Side-chain swaps in a minibinder against YtmI

The target is the N-acetyltransferase YtmI from Lactobacillaceae, or possibly one domain of it. The site is made largely of loops, bordered by stretches of helix, and a 63-residue minibinder meets it mainly with its first and third helices. All structures and binding outcomes here are computed predictions, not measurements.

Target sequence: MQFKKLTDFTDTAQLTKLLHNAYAADINLGIHFAAASITKKKVQEHIASTPTFVLQKEDDTIVATTSVRLPWSDNPGPFPLPHLGWVATNPDCQHQGLAKQIITQVITNFVKDELHAPAVSLGTAVEHPWLQDFYHSLGFQTIDIVRKFKDHQTAYLINIFDERRTRQIDDIYLKEILSQTISNGR

Starting binder: MRILDWFRDYFRKRPLTGPNRREFRRILREFRRDLANGNPPEAIDLFFLMMSRFKRRVNDDDI

Co-folded model of the target and the binder:
């Protein structure tokens, strides 16, 4: 498996299919994520504006992806921090730890080594039966639950690498959340 | 520092104009000054914060 950042010149057909296949299962939960029906054109626009990473086999098959939404991007996260989005694995490769692998590599090789950020956030659907537990196992903590869409609630999660730096960020929303004692797995 | 390369590449493809370009350049100058003053982690965190505030103002103005 090779970890790779996509470029503006990447053919997005395979990535578009991966997103459709990975997010189609959430329809069974009654949730229609935009990624389940996103067009190839919209995927290309996303890659041009948002750092996007993949795991590829030697035959160039994409088996996992995630993107890092930045505070200055067109679709930033809720905090002045890097925010993971479009986390997807090939359904035919389930239970091989691919989501863990790509998230760990993006955190290490990009969020820490290139951005030097003190934390990374993400959002996931509360209604999904195991995604929060999965992200907790990777060092994320659930820090808020909001309703951004009519068909589900969003849990915001954060993985903090430098607690002092993160607590000193002068963002009202983040400060309010962190000033409350974060319930971890106690 | 590679973080500056990322910022330049992003806005090169999406050029800012007028007051927004001036505000972006001011934020970038302050970031470079803060790095030169020897506290890179705090400079990075402030830069992310200032860029987040800047982008929120730009998006609000486009409504």
């Amino acid at each position: 498996m090779q970890f790779k950042k996509l470029t503006d010149f990447t053919d997005t057909a395979q990535l578009t299919k991966l997103l459709h296949n990975a997010y189609a299962a959430d329809i069974n939960l009654g949730i229609h994520f935009a990624a389940a029906s996103i067009t190839k054109k919209k995927v290309q626009e996303h890659i041009a504006s948002t750092p996007t990473f993949v795991l590829q086999k030697e035959d160039d098959t994409i088996v996992a992806t995630t993107s890092v939404r930045l505070p200055w991007s067109d679709n930033p996260g809720p905090f002045p921090l890097p925010h993971l989005g479009w986390v997807a694995t090939n359904p035919d490769c389930q239970h091989q730890g691919l989501a863990k692998q790509i998230i760990t590599q993006v955190i290490t090789n990009f969020v820490k080594d290139e951005l030097h950020a003190p934390a990374v956030s993400l959002g996931t659907a509360v209604e999904h039966p195991w995604l929060q537990d999965f992200y907790h196992s990777l060092g994320f903590q659930t820090i808020d639950i909001v309703r951004k869409f009519k068909d589900h609630q969003t849990a915001y999660l954060i993985n903090i690498f430098d607690e002092r730096r993160t607590r000193q960020i002068d963002d009202i929303y983040l400060k309010e959340i962190l000033s409350q004692t974060i319930s971890n797995g106690r | 520092m590679r973080i500056l390369d990322w910022f330049r590449d992003y806005f090169r493809k999406r050029p800012l104009t007028g007051p927004n370009r001036r505000e972006f350049r001011r934020i970038l100058r302050e970031f470079r000054r803060d790095l030169a003053n020897g506290n890179p982690p705090e400079a990075i965190d402030l830069f992310f914060l200032m860029m987040s505030r800047f982008k929120r103002r730009v998006n609000d103005d486009d409504i």

Each variant is made from the incumbent, the best binder so far, and compared with it. Swaps are always in the binder.

1. Aspartate 45, in the third helix, lies against the target's Pro118 and Arg165 and forms a salt bridge with that arginine. True or false: with aspartate 45 to glycine, the binder is no longer predicted to bind as well as the incumbent. True, predicted binding is far weaker, and the starting design stays. The variant cannot be placed reliably on the target. Glycine gives up the charge and the packing, and may also loosen the helix.

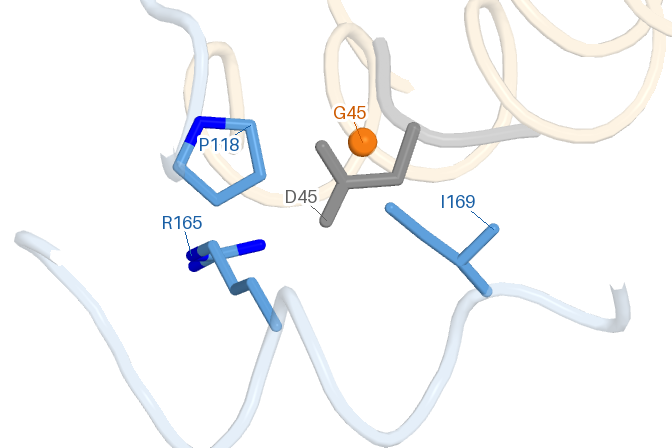
Aspartate 45 to glycine near the target's Pro118, Arg165 and Ile169, with the old side chain gray, the new one orange and target residues blue. Throughout, dashed lines are the polar contacts of just the one model drawn; the text follows the consensus of the predictions, so the two can differ.

2. Methionine 51, also in the third helix, rests on the target's Trp72. What would you expect methionine 51 to tyrosine to do to the strength of binding, if anything? Probably weaken it greatly, so the swap is dropped. No dependable binding arrangement emerges. A flexible methionine can mold itself to a tryptophan, whereas a rigid, bulkier ring may not fit.

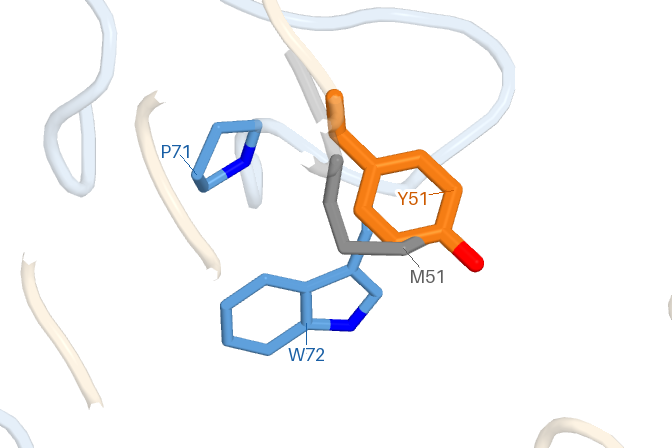
Methionine 51 to tyrosine beside the target's Pro71 and Trp72.

3. The incumbent still has Asp45 against the target's Pro118 and paired with its Arg165. What is the expected binding outcome of aspartate 45 to methionine? Probably much diminished binding, and the incumbent stands. The docking is again uncertain. Methionine suits a helix and offers packing surface, yet fares badly as glycine does, which points to the lost carboxylate as the shared cause.

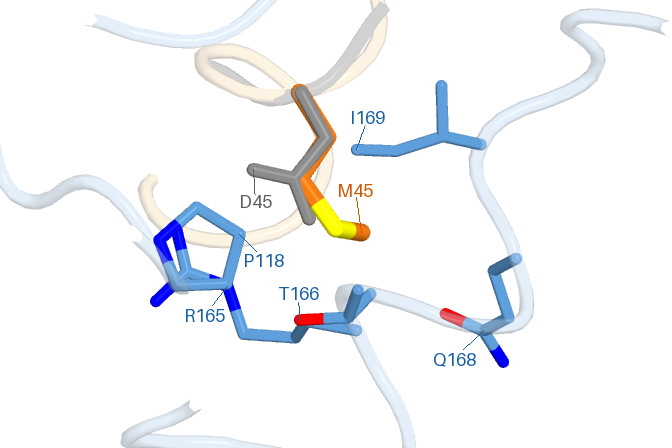
Aspartate 45 to methionine, with the target's Pro118, Arg165, Thr166, Gln168 and Ile169.

4. Tryptophan 6, in the first helix, touches the target's Lys5, Pro51 and Phe110 and hydrogen-bonds to its Glu114. True or false: tryptophan 6 to arginine lowers predicted binding. True, by a wide margin, and it is discarded. The model finds no trustworthy placement. Arginine could in principle pair with the glutamate, but its charge probably sits poorly by the target's nonpolar proline and phenylalanine and its positive lysine.

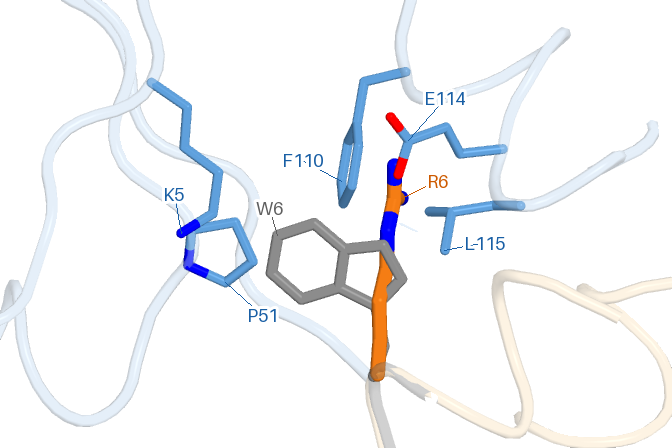
Tryptophan 6 to arginine, overlaid on the earlier pose, among the target's Lys5, Pro51, Phe110, Glu114 and Leu115.

5. The binder's Tyr10 touches the target's Ser49 and Trp72 and hydrogen-bonds to its Asp74. In the third helix, Asp45 pairs with the target's Arg165, and Arg53 with the side chain and backbone of the target's Asp170. How would you expect tyrosine 10 to phenylalanine, aspartate 45 to histidine and arginine 53 to glutamate together to affect binding? Probably weaken it severely, so none is kept. The complex is too uncertain to show contacts. Losing Asp45 could be enough, and Glu53 may repel the target's Asp170, but the swaps cannot be judged separately.

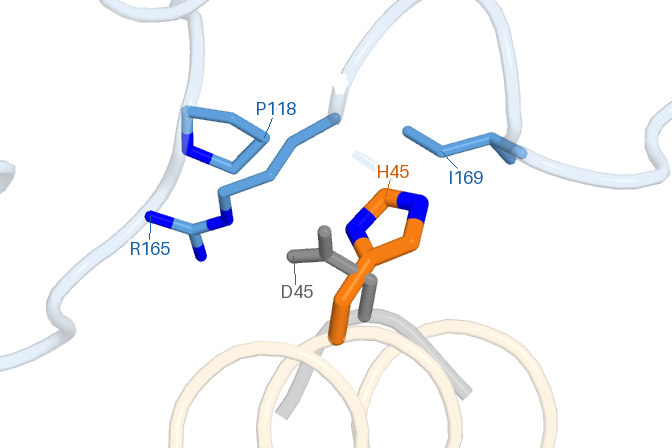
Aspartate 45 to histidine, overlaid on the earlier pose, near the target's Pro118, Arg165 and Ile169.

6. The binder's Phe11 and Glu42 have no steady hold on the target, while Arg56, in the loop after the third helix, bonds to the target's Pro78 backbone and Asp171. What is the expected outcome of combining phenylalanine 11 to valine, glutamate 42 to serine and arginine 56 to lysine? Probably much poorer binding, and the incumbent remains. None of the new residues makes a lasting contact, and the binder shifts. Its Tyr10 loses the bond to the target's Asp74, and its Asp45 no longer presses against the target's Arg165. The shift may explain the loss, but no single swap can be blamed.

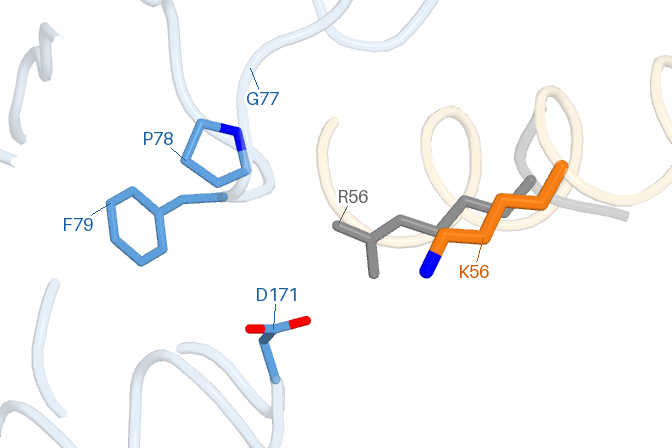
Arginine 56 to lysine, with the target's Gly77, Pro78, Phe79 and Asp171.

7. The binder's Trp6 still meets the target's Lys5, Pro51, Phe110 and Glu114. True or false: with tryptophan 6 to leucine, predicted binding falls below the incumbent's. False; it is predicted to bind better, and becomes the incumbent. Leucine keeps only the contact with the target's Phe110, and the binder's Asp45 loses its packing, though not its salt bridge, with the target's Arg165. Given the arginine result, this spot seems to prefer a nonpolar side chain, and a compact one may seat more easily.

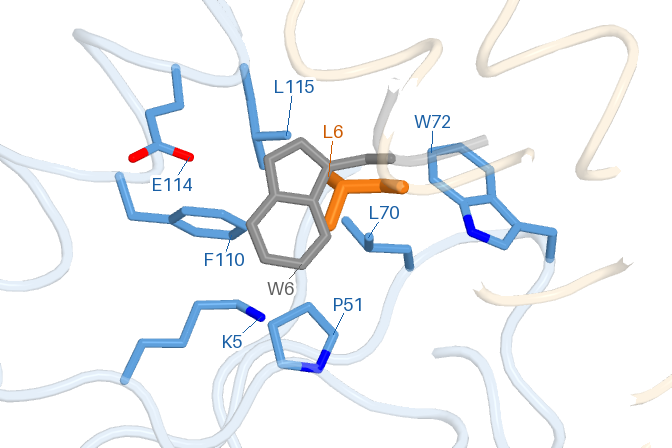
Tryptophan 6 to leucine amid the target's Lys5, Pro51, Leu70, Trp72, Phe110, Glu114 and Leu115.

8. Proline 40, at the start of the third helix, makes no regular contact with the target. What would you expect proline 40 to leucine to do to binding, if anything? Probably weaken it, so proline stays. Leucine is also out of contact, but the interface rearranges. The binder's Leu6 moves from the target's Phe110 to its Trp72, and the binder's Phe7 and Tyr10 lose the target's Trp72 and Ser49, respectively. The binder's Met51 gains the target's Pro71. Proline may help set how the helices lie.

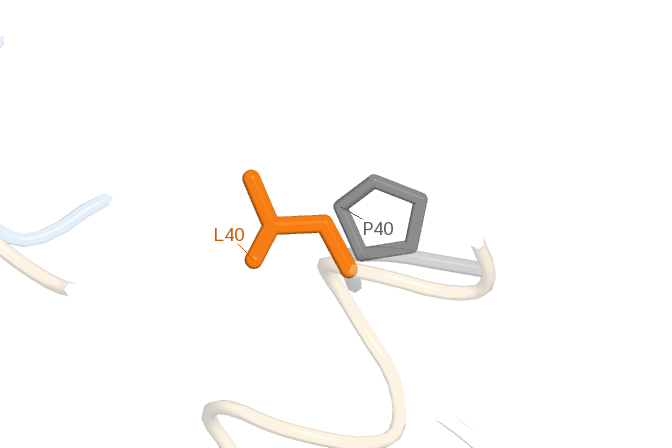
Proline 40 to leucine, with no target residue near enough to draw.

9. Glutamate 42, early in the third helix, has no lasting target partner. What is the expected binding outcome of glutamate 42 to arginine? Probably unchanged binding, and the swap is not adopted. Arginine finds no partner either, which likely explains why reversing the charge matters so little.

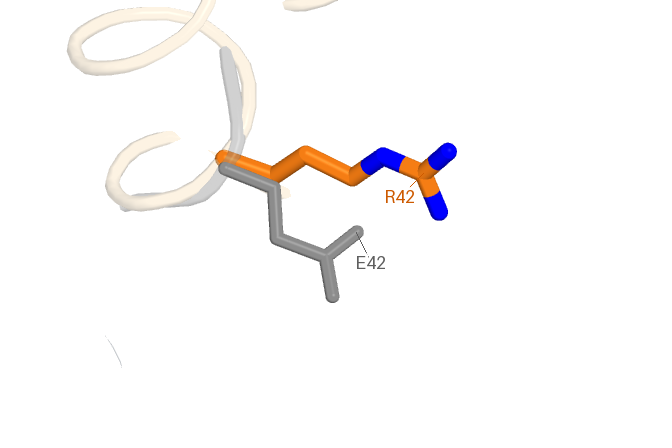
Glutamate 42 to arginine, with no target residue within drawing range.

10. Aspartate 62, in the binder's tail, makes no consistent target contact. True or false: aspartate 62 to lysine leaves predicted binding weaker than the incumbent's. False; it is predicted to bind about as well, and the incumbent stays. Lysine is equally unengaged, presumably facing solvent.

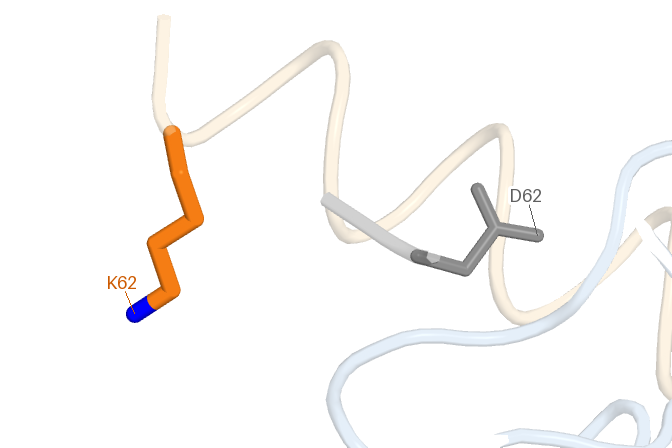
Aspartate 62 to lysine, with the old binder overlaid on the new pose and no target residue nearby.

11. In the first helix, Arg2 touches the target's Glu114 and Phe7 its Trp72. The binder's Tyr10 now lies against the target's Ser49, Trp72 and Ser73, with hydrogen bonds to the Trp72 backbone and Asp74. What would you expect from arginine 2 to lysine, phenylalanine 7 to valine and tyrosine 10 to histidine together? Probably stronger binding, and all three are carried forward. Lys2 and Val7 keep their predecessors' partners. His10 retains the target's Trp72, backbone bond included, and Ser73, but releases its Ser49 and Asp74. The binder's Arg14 gains packing on the target's Asp74, while several contacts change in and after the third helix. Smaller side chains may let the first helix settle better, though no swap earns individual credit.

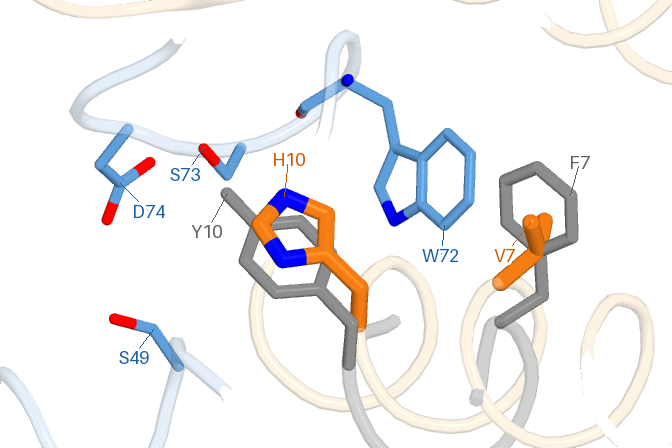
Tyrosine 10 to histidine and phenylalanine 7 to valine, by the target's Ser49, Trp72, Ser73 and Asp74.

12. Asparagine 59, in the tail, only grazes the target's Asn75. What is the expected binding outcome of asparagine 59 to glutamine? Probably little change, so asparagine is retained. Gln59 hydrogen-bonds to the target's Asn75 through its own backbone, but such an exposed bond may gain little over bonding to water.

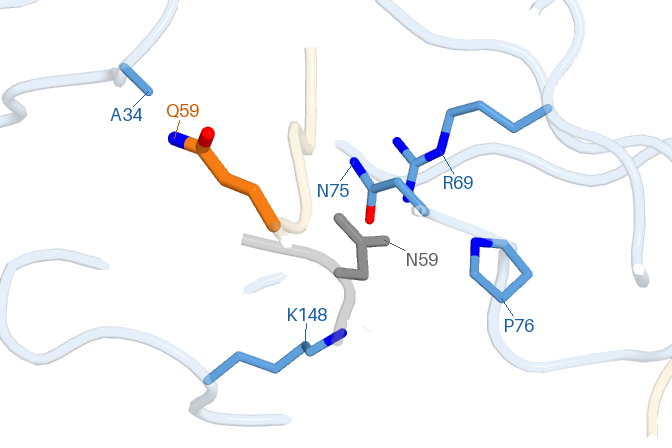
Asparagine 59 to glutamine near the target's Ala34, Arg69, Asn75, Pro76 and Lys148.

13. Isoleucine 44, in the third helix, leans on the target's His116. True or false: isoleucine 44 to valine reduces predicted binding. False; the prediction is about level, and the incumbent holds. Valine still reaches the histidine, although the binder's Phe48 loses touch with the target's Pro80. Either branched side chain appears adequate.

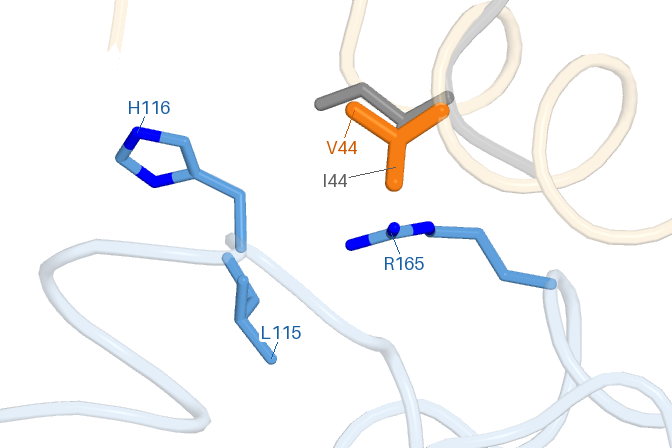
Isoleucine 44 to valine beside the target's Leu115, His116 and Arg165.

14. By now the binder's Arg56 only brushes the target's Ser73 and Asp74. What would you expect arginine 56 to glutamine to do to binding, if anything? Probably strengthen it, and this variant takes over. Glutamine has no stable contact itself. The binder's Phe47, Phe48 and Ser52 gain the target's Trp72, Leu70 and Pro80, respectively, while its Ser52 and Lys55 leave the target's Pro71 and Pro76. The benefit may be indirect, through a better seated third helix. The earlier lysine here came with other swaps in a different design, so it offers no clean comparison.

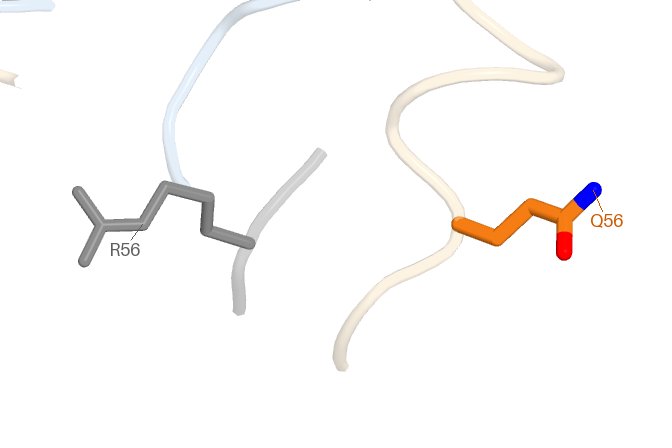
Arginine 56 to glutamine, with the old binder overlaid on the new pose and no target residue close enough to show.

15. Lysine 55, just past the third helix, lies along the target's Trp72. What is the expected binding outcome of lysine 55 to glutamine? Probably much the same binding, so lysine stays. Glutamine keeps that contact, suggesting that the side chain's carbon stretch matters more than its charge. The binder's Arg53 loses its salt bridge to the target's Asp170 at no evident cost.

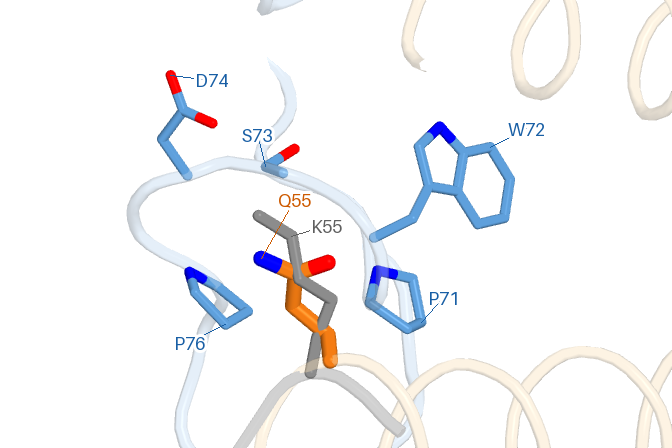
Lysine 55 to glutamine, with the target's Pro71, Trp72, Ser73, Asp74 and Pro76.

The best design overall is variant 14, which carries Lys2, Leu6, Val7, His10 and Gln56. It has a confidently modelled interface and is predicted to bind far better than the starting design.

Final binder: MKILDLVRDHFRKRPLTGPNRREFRRILREFRRDLANGNPPEAIDLFFLMMSRFKQRVNDDDI

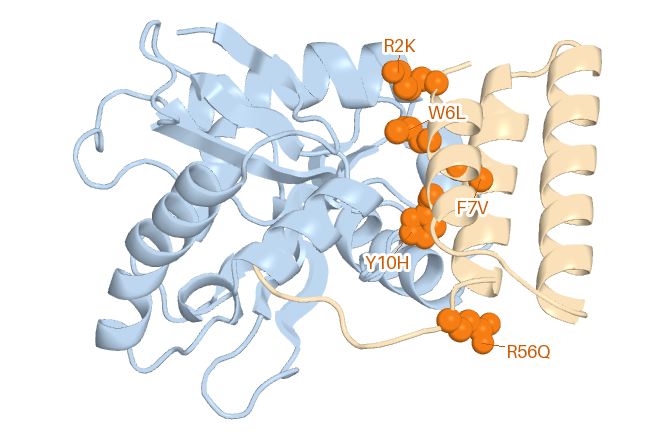
The whole final complex, with the target pale blue, the binder pale orange and side chains that differ from the start as orange spheres.

The predictions favor a binder that surrounds the target's Trp72 with mostly nonpolar side chains, here Val7, Phe11, Phe47, Phe48 and Met51, joined by His10 bonding to the tryptophan's backbone. The binder's Phe48 and Leu49, neither of them varied, cover the target's proline-rich loop around Pro80. Position 6 is best served by a compact hydrophobic residue against the target's Phe110, and position 45 by an aspartate facing the target's Arg165. At the rim, the binder's Lys13, Arg14 and Arg53 pair with the target's Asp8, Asp74 and Asp170, though the last pairing seems dispensable. Glutamine is favored over arginine at 56, while 42, 44, 55, 59 and 62 tolerate the single swaps tried. The predictions argue against removing the acid at 45, or placing arginine at 6, tyrosine at 51 or leucine at 40.